Side-chain swaps in an antibody Fv against a sigma factor

The target is RNA polymerase sigma-70 factor (ECF subfamily) from Flavobacteriaceae, possibly a single domain of it: MESKVIDHLFRHHSGKMVSVLTRIFGLAHLEVIEDAVQDTFIQASISWRHKQPDNPEAWLTQAAKNRVLDIFRKLKS

The starting Fv, numbered sequentially along each chain (H: marks heavy, L: light, and target residues have no prefix): VH: QVHLVQSGAEVKEPGSSVTVSCKASGGSFNRRGISWVRQAPGQGLEWMGGIYVRFGYTTSAQRFQGRVTFTADESTTTVYMDLSSLRSDDTAVYYCARVSGKRSPARPYSLVRVIESWGQGTLVTVSS VL: EIVMTQSPATLSLSSGERATLSCRASRSDDGSVAWYQQKPGQAPRLLIYDASKLATGFSARFAGSGSGTEFTLTISSLQSEDSAIYYCQQSRFLPPYTFGQGTKVEIK

Computed backbone of the complex, before any changes:
């Protein structure tokens, strides 16, 4: 169940997520953003096994944003 | 620019097990999907399974379930494939390869997954 | 689950001829296809991604097309360096990442 939903959202929504996050964090960080988006889809495939969030696309975008911020915190150390 | 270097060739007896290692350098190891693909002599590519290192998330093709295990050691940036109960038809070159995202400008901009950054391959020969 | 079927098994053609390789997916999902080239003794190389996008380092003589369950790789004018085995592969986010059985292209 989650596999088909995850594959669909990745194909049809991941590009928009990259675009949104690029506007927030800058084009210089495109590879980090793309990695964070992919990490987030793997996280979703684990977390959504029993129940999807009410707004999957918003969940994914917020989770990817949080992942980028977490990566930046680790780079500063 | 992940570089994958695999362990050397092995000769194994039927019924034994083999471990092939795949050491990654460059890029972030713990955010990488690594797939394993084998190729018997004169045969095609066969996807075996893989691991997404960050979450320890593993999958295997149905024909290998129960016989193959994928693990990762973050301290050495190495992934491992263990194949048990070897038979002569397990003789093959075993590749590790990175599953990566590629940008596709067609349609709304999209991100797609492909297998690239292949290791050099490891020949495992199961003697009869 | 998804089976990728390639045809023909072997293409034996003269230099300069056009090669057409087919790949059929057993199910029409939202997925796409990647194509790989493998020369003897080498690891495969990514050739085409997302059905039609040419990977860096390959000639525009290679073109991919198709959607749904039917995909095609075309080599417009075969060169000797194009002698290889070509594999299609289901392109999706989560595994499995199933390969077709391959089409061998031989230059006479």
């Amino acid at each position: 169940m989650e596999s088909k939903v995850i594959d669909h959202l990745f194909r049809h929504h991941s590009g928009k997520m990259v675009s949104v996050l690029t506007r927030i964090f800058g084009l210089a960080h495109l590879e980090v953003i793309e990695d964070a988006v992919q990490d987030t889809f793997i996280q979703a495939s684990i977390s959504w096994r029993h129940k999807q969030p009410d707004n999957p696309e918003a969940w994914l975008t917020q989770a990817a944003k949080n992942r980028v911020l977490d990566i930046f915190r680790k780079l500063k150390s | 620019q992940v570089h994958l270097v695999q362990s050397g060739a092995e000769v194994k007896e039927p019924g034994s097990s083999v471990t092939v290692s795949c050491k990654a350098s460059g890029g972030s190891f713990n955010r990488r999907g690594i797939s394993w693909v084998r190729q018997a002599p004169g045969q095609g590519l066969e996807w075996m399974g893989g691991i997404y290192v960050r979450f320890g998330y593993t999958t295997s093709a149905q024909r290998f379930q129960g016989r193959v295990t994928f693990t990762a050691d973050e301290s050495t940036t190495t992934v491992y494939m263990d194949l048990s109960s070897l038979r002569s038809d397990d003789t093959a070159v075993y590749y590790c390869a990175r599953v990566s995202g590629k940008r596709s400008p067609a349609r709304p901009y999209s991100l797609v997954r492909v297998i690239e950054s292949w290791g050099q391959g490891t020949l495992v020969t199961v003697s009869s | 689950e998804i089976v990728m079927t390639q045809s023909p098994a072997t293409l034996s053609l003269s230099s300069g001829e056009r090669a057409t390789l087919s790949c059929r997916a057993s199910r029409s999902d939202d997925g796409s296809v990647a194509w790989y080239q493998q020369k003897p003794g080498q690891a495969p190389r990514l050739l085409i991604y997302d059905a039609s996008k040419l990977a860096t380092g390959f000639s525009a003589r290679f073109a991919g097309s198709g959607s749904g369950t039917e995909f095609t790789l075309t080599i417009s004018s075969l060169q000797s360096e194009d002698s290889a085995i070509y594999y299609c592969q289901q392109s999706r986010f989560l595994p499995p990442y199933t390969f077709g059985q391959g089409t061998k292209v031989e230059i006479k």

Nothing here is measured; all structures and effects on binding are computational predictions.

The first trial is H:G101→R, in CDR-H3, and predicted binding is far worse than that of the starting design. The glycine hydrogen-bonds to the target's Q38 through its backbone, whereas the arginine variant cannot be placed on the target with any confidence. A backbone that comes this close may leave little room for a long side chain.

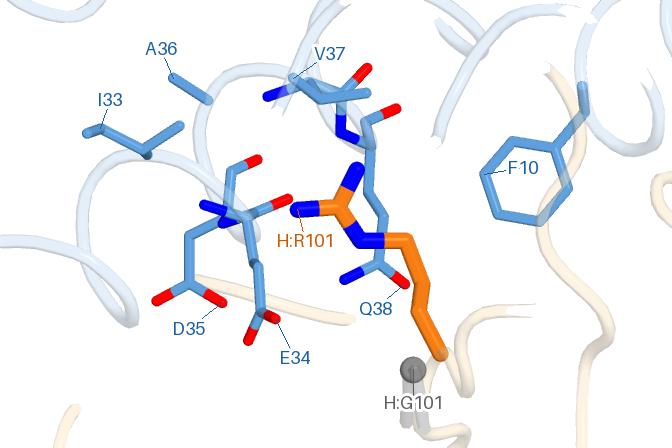
H:G101→R laid onto the earlier design's pose near E34, D35 and Q38, with the old side chain gray, the new one orange and target residues blue. Here and below, any dashes link polar atoms that lie close in one sampled model; some don't hold up in repeat predictions, and the text doesn't count them.

Checked in silico, H:Y52→L in CDR-H2 looks like a large downgrade. The tyrosine lies against D39 and I42 and hydrogen-bonds to D39; with leucine, no reliable pose emerges. Leucine keeps the hydrophobic character but has neither the ring's reach nor its hydroxyl, which probably matters where an acid sits beside a greasy side chain.

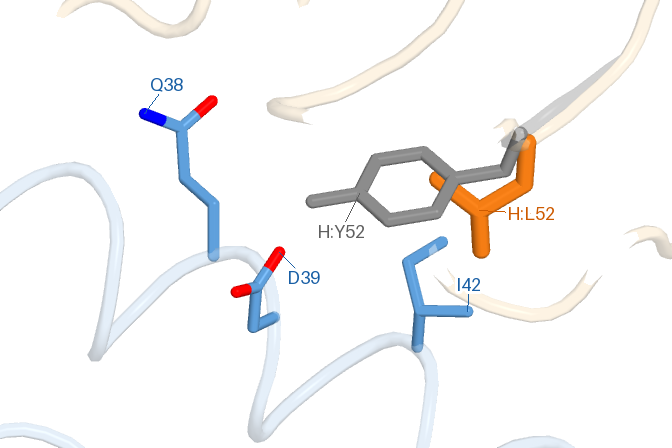
H:Y52→L laid onto the earlier design's pose, with Q38, D39 and I42.

It would seem that L:F93→K, in CDR-L3, leaves predicted affinity much lower. The phenylalanine nestles among I6, F10, Q38, F41 and I42, while its backbone hydrogen-bonds to D7. The lysine variant finds no convincing way to dock. I take this to be the cost of putting a charge into a largely hydrophobic patch that suits an aromatic ring.

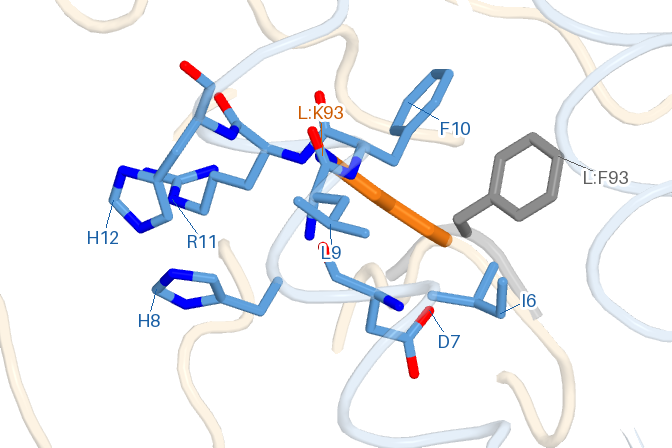
L:F93→K laid onto the earlier design's pose, near I6, D7 and F10.

The next swap is one residue back, L:R92→N, and the computed outcome is essentially no change. Arginine makes a salt bridge with D7 and a hydrogen bond to S3. Asparagine gives up both and simply rests against D7, so those polar contacts apparently add little net benefit. The arginine stays.

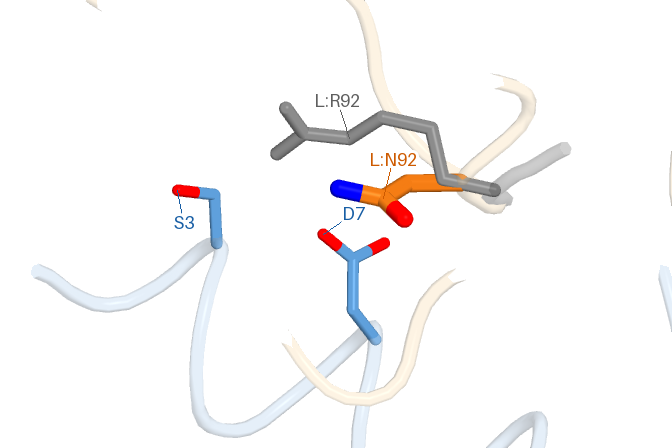
L:R92→N with S3 and D7.

For L:P95→G, also in CDR-L3, the predicted verdict is an improved binder. Neither residue keeps up a contact with the target, but L:D30 in CDR-L1 now leans against H8. Removing the proline's ring may let the light-chain loops settle differently, although the contacts alone do not establish that. The swap is carried forward, and this design is now the running best.

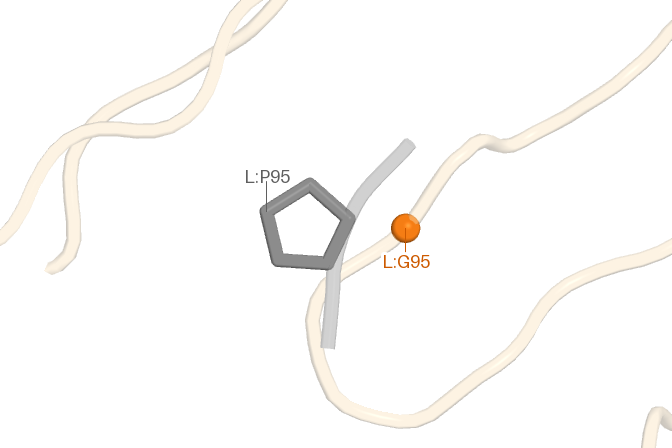
L:P95→G, with no target residue close enough to be drawn.

After H:R32→K/H:Y52→K, modelled binding is far worse than that of the running best. Going in, H:R32 in CDR-H1 only grazes E31, while H:Y52 hydrogen-bonds to D39 and contacts I42. The double variant has no dependable pose. I suspect the lost tyrosine, given the leucine result, but this trial cannot separate the two swaps.

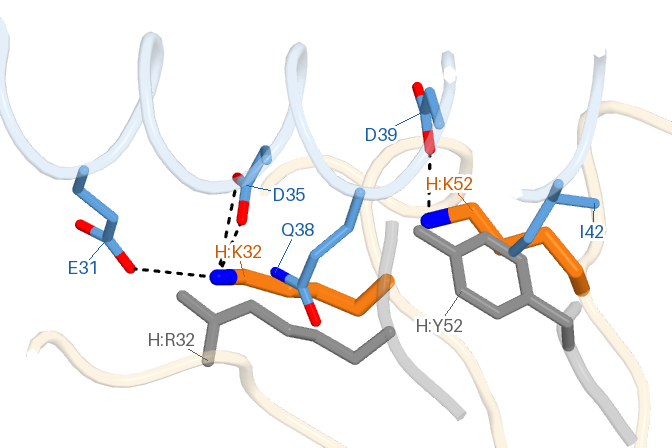
H:R32→K/H:Y52→K with E31, D35, Q38, D39 and I42.

In silico, H:A106→S in CDR-H3 looks like a substantial downgrade. Neither alanine nor serine touches the target consistently, and the one loss is remote, between L:F93 and Q38. An added hydroxyl could alter the shape of this long loop, but the contacts do not explain so large an effect.

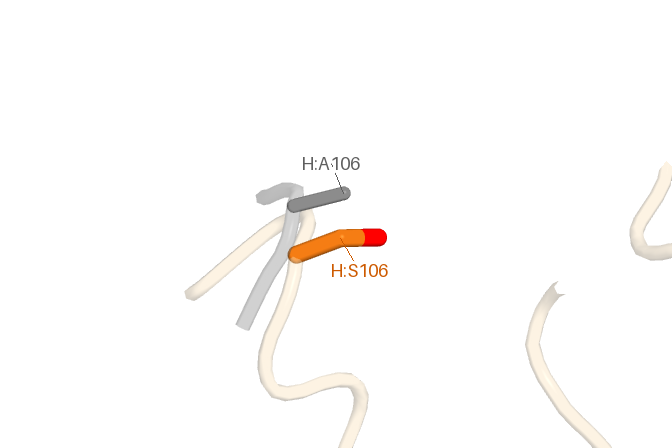
H:A106→S, with no target residue near enough to show.

Further along that loop, H:Y109→G appears to leave computed affinity lower. The tyrosine lies over G15, where the target's helix has no side chain and a flat ring can approach closely. Glycine only brushes S14, G15 and V18, and L:F93 again loses Q38. The likely cost is uncovered surface, perhaps together with a floppier loop.

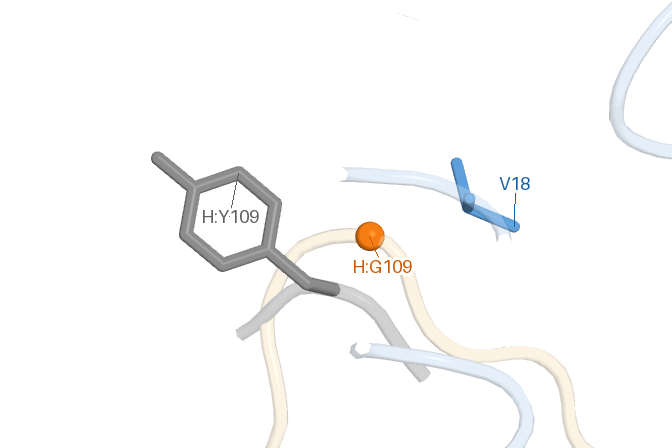
H:Y109→G near V18, with the old binder laid onto the new pose.

The next trial makes a change in each chain, H:R54→I/L:S32→T, and the predicted outcome is an improvement. H:R54, in CDR-H2, forms a salt bridge with D39, but it also presses against R67 and lies near K74, both positive like itself. Isoleucine makes only glancing contact with D39 and R67. In CDR-L1, threonine skims R11 much as serine did, and elsewhere H:L111 loses its contact with V18. Relief of charge repulsion is a plausible explanation, though neither swap is tested alone. Both enter the running best.

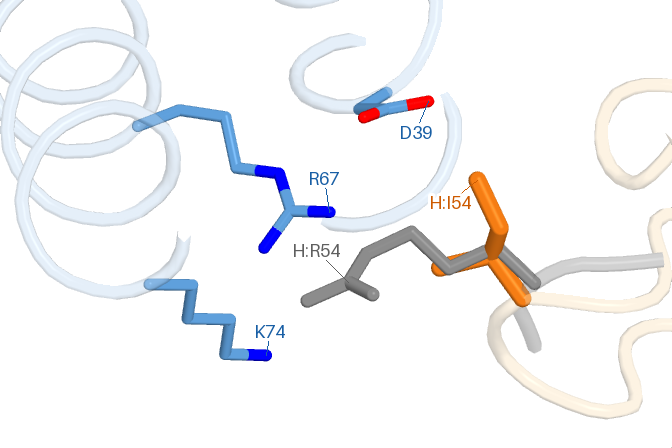
H:R54→I with D39, R67 and K74.

With H:L111→I, in CDR-H3, the modelled verdict is a better binder. Leucine contacts F10 and E34; isoleucine keeps those and adds V37 and Q38. The two side chains are the same size, so this looks like a matter of shape, with the branch nearer the backbone fitting this helical surface more closely. The isoleucine is carried forward.

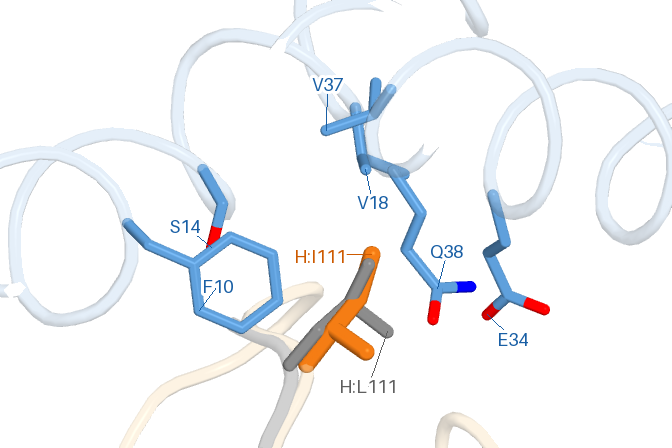
H:L111→I with F10, E34, V37 and Q38.

Binding after H:R113→F, also in CDR-H3, is predicted to be far worse than that of the running best. Arginine lies against F10 and hydrogen-bonds to Q38. Phenylalanine touches both but cannot make that bond. Further off, H:Y52 loses Q38 and H:R32 loses a salt bridge to D39, while H:R31 picks up D35 and D39. The site seems to need a polar tip as well as bulk, and the disturbance may spread from there.

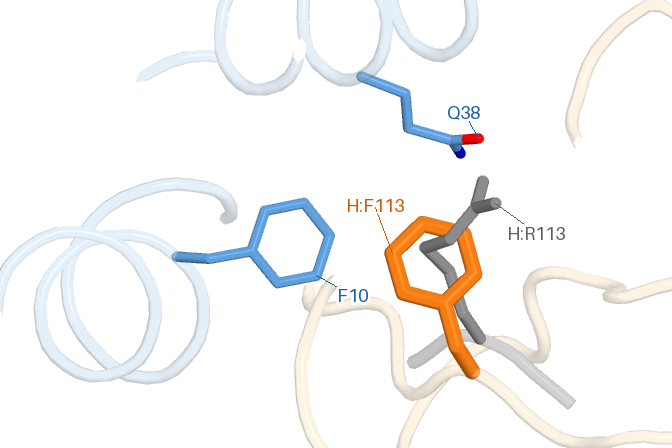
H:R113→F with F10 and Q38.

Checked computationally, H:Y52→F/H:G101→R looks like a major downgrade. In the running best, H:Y52 contacts Q38, D39 and I42 and hydrogen-bonds to both the side chain and backbone of D39; phenylalanine retains only I42. Where H:G101 just grazed Q38, arginine now touches E34 and Q38, forms salt bridges with E34 and D35, and hydrogen-bonds to the backbone of E31. Meanwhile H:R32 loses its bridges to D35 and D39. So an arginine can be accommodated here, but possibly at the expense of existing contacts. The blame cannot be divided between the swaps, and new salt bridges evidently do not guarantee a better design.

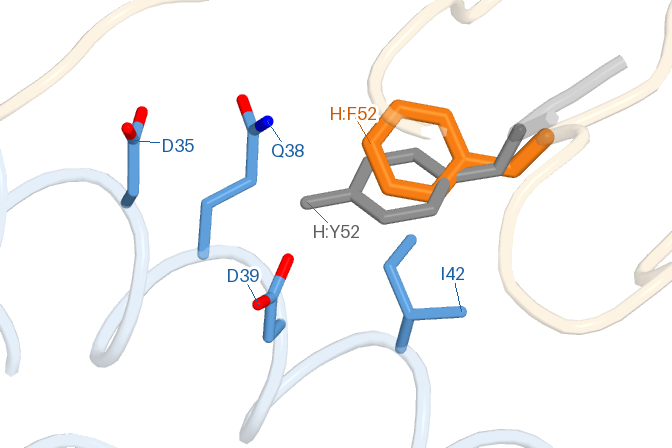
H:Y52→F with D35, Q38, D39 and I42.

It would seem that H:Y52→F/H:I111→L leaves expected affinity far lower. Phenylalanine again keeps only I42, without the hydrogen bonds to D39. The returning leucine holds F10, E34 and Q38 but misses V37, and H:R31 gains a salt bridge to D39. Leucine has already been predicted to trail isoleucine, so both swaps probably contribute. The tyrosine hydroxyl looks important, although its removal is never tested as a lone swap to phenylalanine.

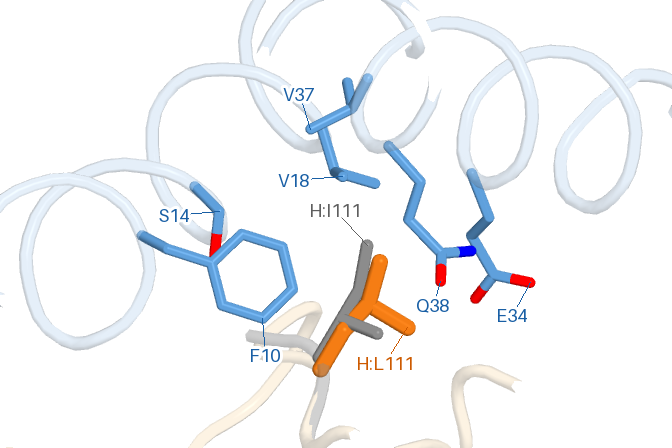
H:I111→L with F10, E34, V37 and Q38.

The following change is H:I111→A, and the computed outcome is a steep decline. Of the isoleucine's contacts with F10, E34, V37 and Q38, alanine keeps only a faint touch on F10. H:R32 also cedes its D35 contact and its D39 salt bridge to H:R31. Isoleucine, leucine and alanine together suggest that this position rewards filling the space, with shape deciding between side chains of equal size.

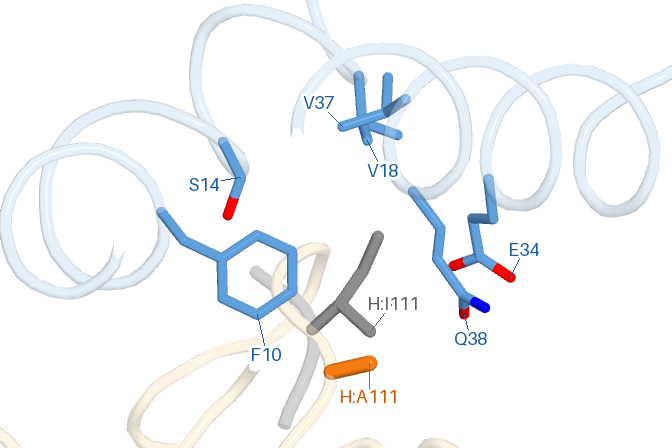
H:I111→A with F10, E34, V37 and Q38.

For H:R32→H, the predicted verdict is an impaired binder. In the running best this arginine forms salt bridges with D35 and D39, despite the nearby positive charge of R67. Histidine, shorter and mostly neutral, makes no lasting contact. H:R31 takes over both acids, but H:Y52 loses its close contacts with Q38 and D39 and its hydrogen bond to the D39 backbone. The neighbouring arginine seems to be an incomplete substitute.

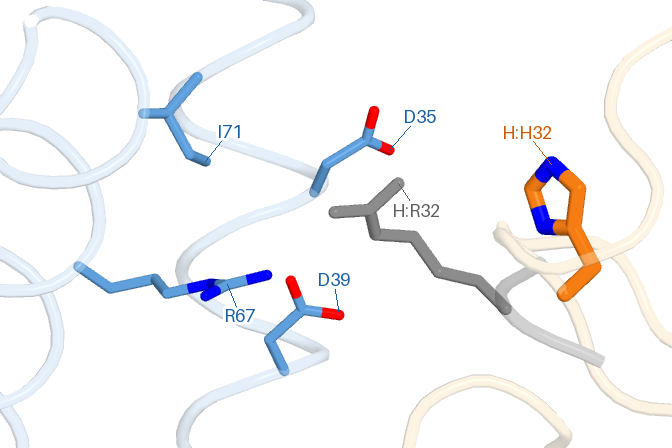
H:R32→H with D35, D39, R67 and I71.

With H:R32→L, modelled binding is likewise worse than that of the running best. Leucine has nothing to offer the acids and makes no stable contact with the target. H:R31 engages D35, while H:Y52 loses Q38 and its hydrogen bonds to D39. Both replacements suggest that H:R32 supplies useful charge and also helps keep the tyrosine seated.

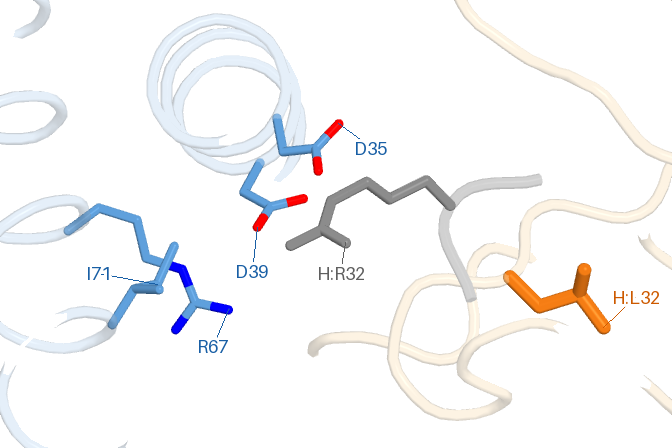
H:R32→L with D35, D39, R67 and I71.

In silico, H:Y57→L in CDR-H2 looks like a downgrade. Tyrosine spans I42, S45 and I46, whereas leucine reaches the isoleucines but not S45. H:Y52 also loses Q38, and the salt bridge from L:D50 to R11 disappears. The broader ring probably covers this stretch of helix better and may help steady the whole Fv.

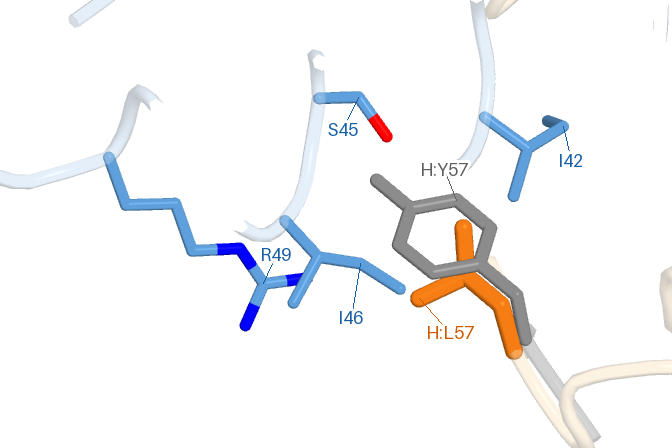
H:Y57→L with I42, S45, I46 and R49.

The best design overall carries H:R54→I/H:L111→I/L:S32→T/L:P95→G. It is predicted to bind far better than the starting Fv, and its interface is modelled with confidence.

Its sequence is: VH: QVHLVQSGAEVKEPGSSVTVSCKASGGSFNRRGISWVRQAPGQGLEWMGGIYVIFGYTTSAQRFQGRVTFTADESTTTVYMDLSSLRSDDTAVYYCARVSGKRSPARPYSIVRVIESWGQGTLVTVSS VL: EIVMTQSPATLSLSSGERATLSCRASRSDDGTVAWYQQKPGQAPRLLIYDASKLATGFSARFAGSGSGTEFTLTISSLQSEDSAIYYCQQSRFLGPYTFGQGTKVEIK

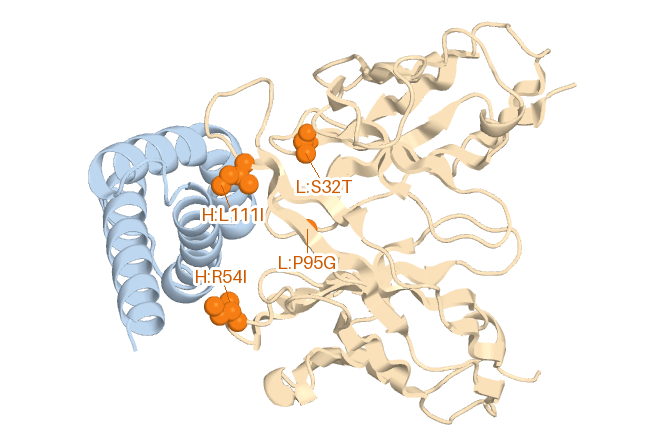
The whole final complex, with the target pale blue, the binder pale orange and the side chains that differ from the start as orange spheres.

Against this target, the predictions favor close hydrophobic cover of the helical surface around F10, V37, F41 and I42, with polar groups placed to meet Q38 and D39. That means an aromatic ring at L:F93, a branched aliphatic side chain at H:I111, and broad rings at H:Y57 and H:Y109. H:Y52 appears to need both its ring and its hydroxyl, H:R113 a polar tip for Q38, and H:R32 a long, positive side chain for D35 and D39. Around the edge, H:R103 pairs with E34 and L:D50 with R11, though neither is tested, while the bridge from L:R92 to D7 seems dispensable.

The predictions also favor glycine over proline at L:95 and, jointly, isoleucine at H:54, away from positive charge beside R67 and K74, with threonine at L:32. They argue against putting a charge at L:93, arginine at H:101 or a small residue at H:109 or H:111, and against assuming that a residue off the interface, such as H:A106, is free to change.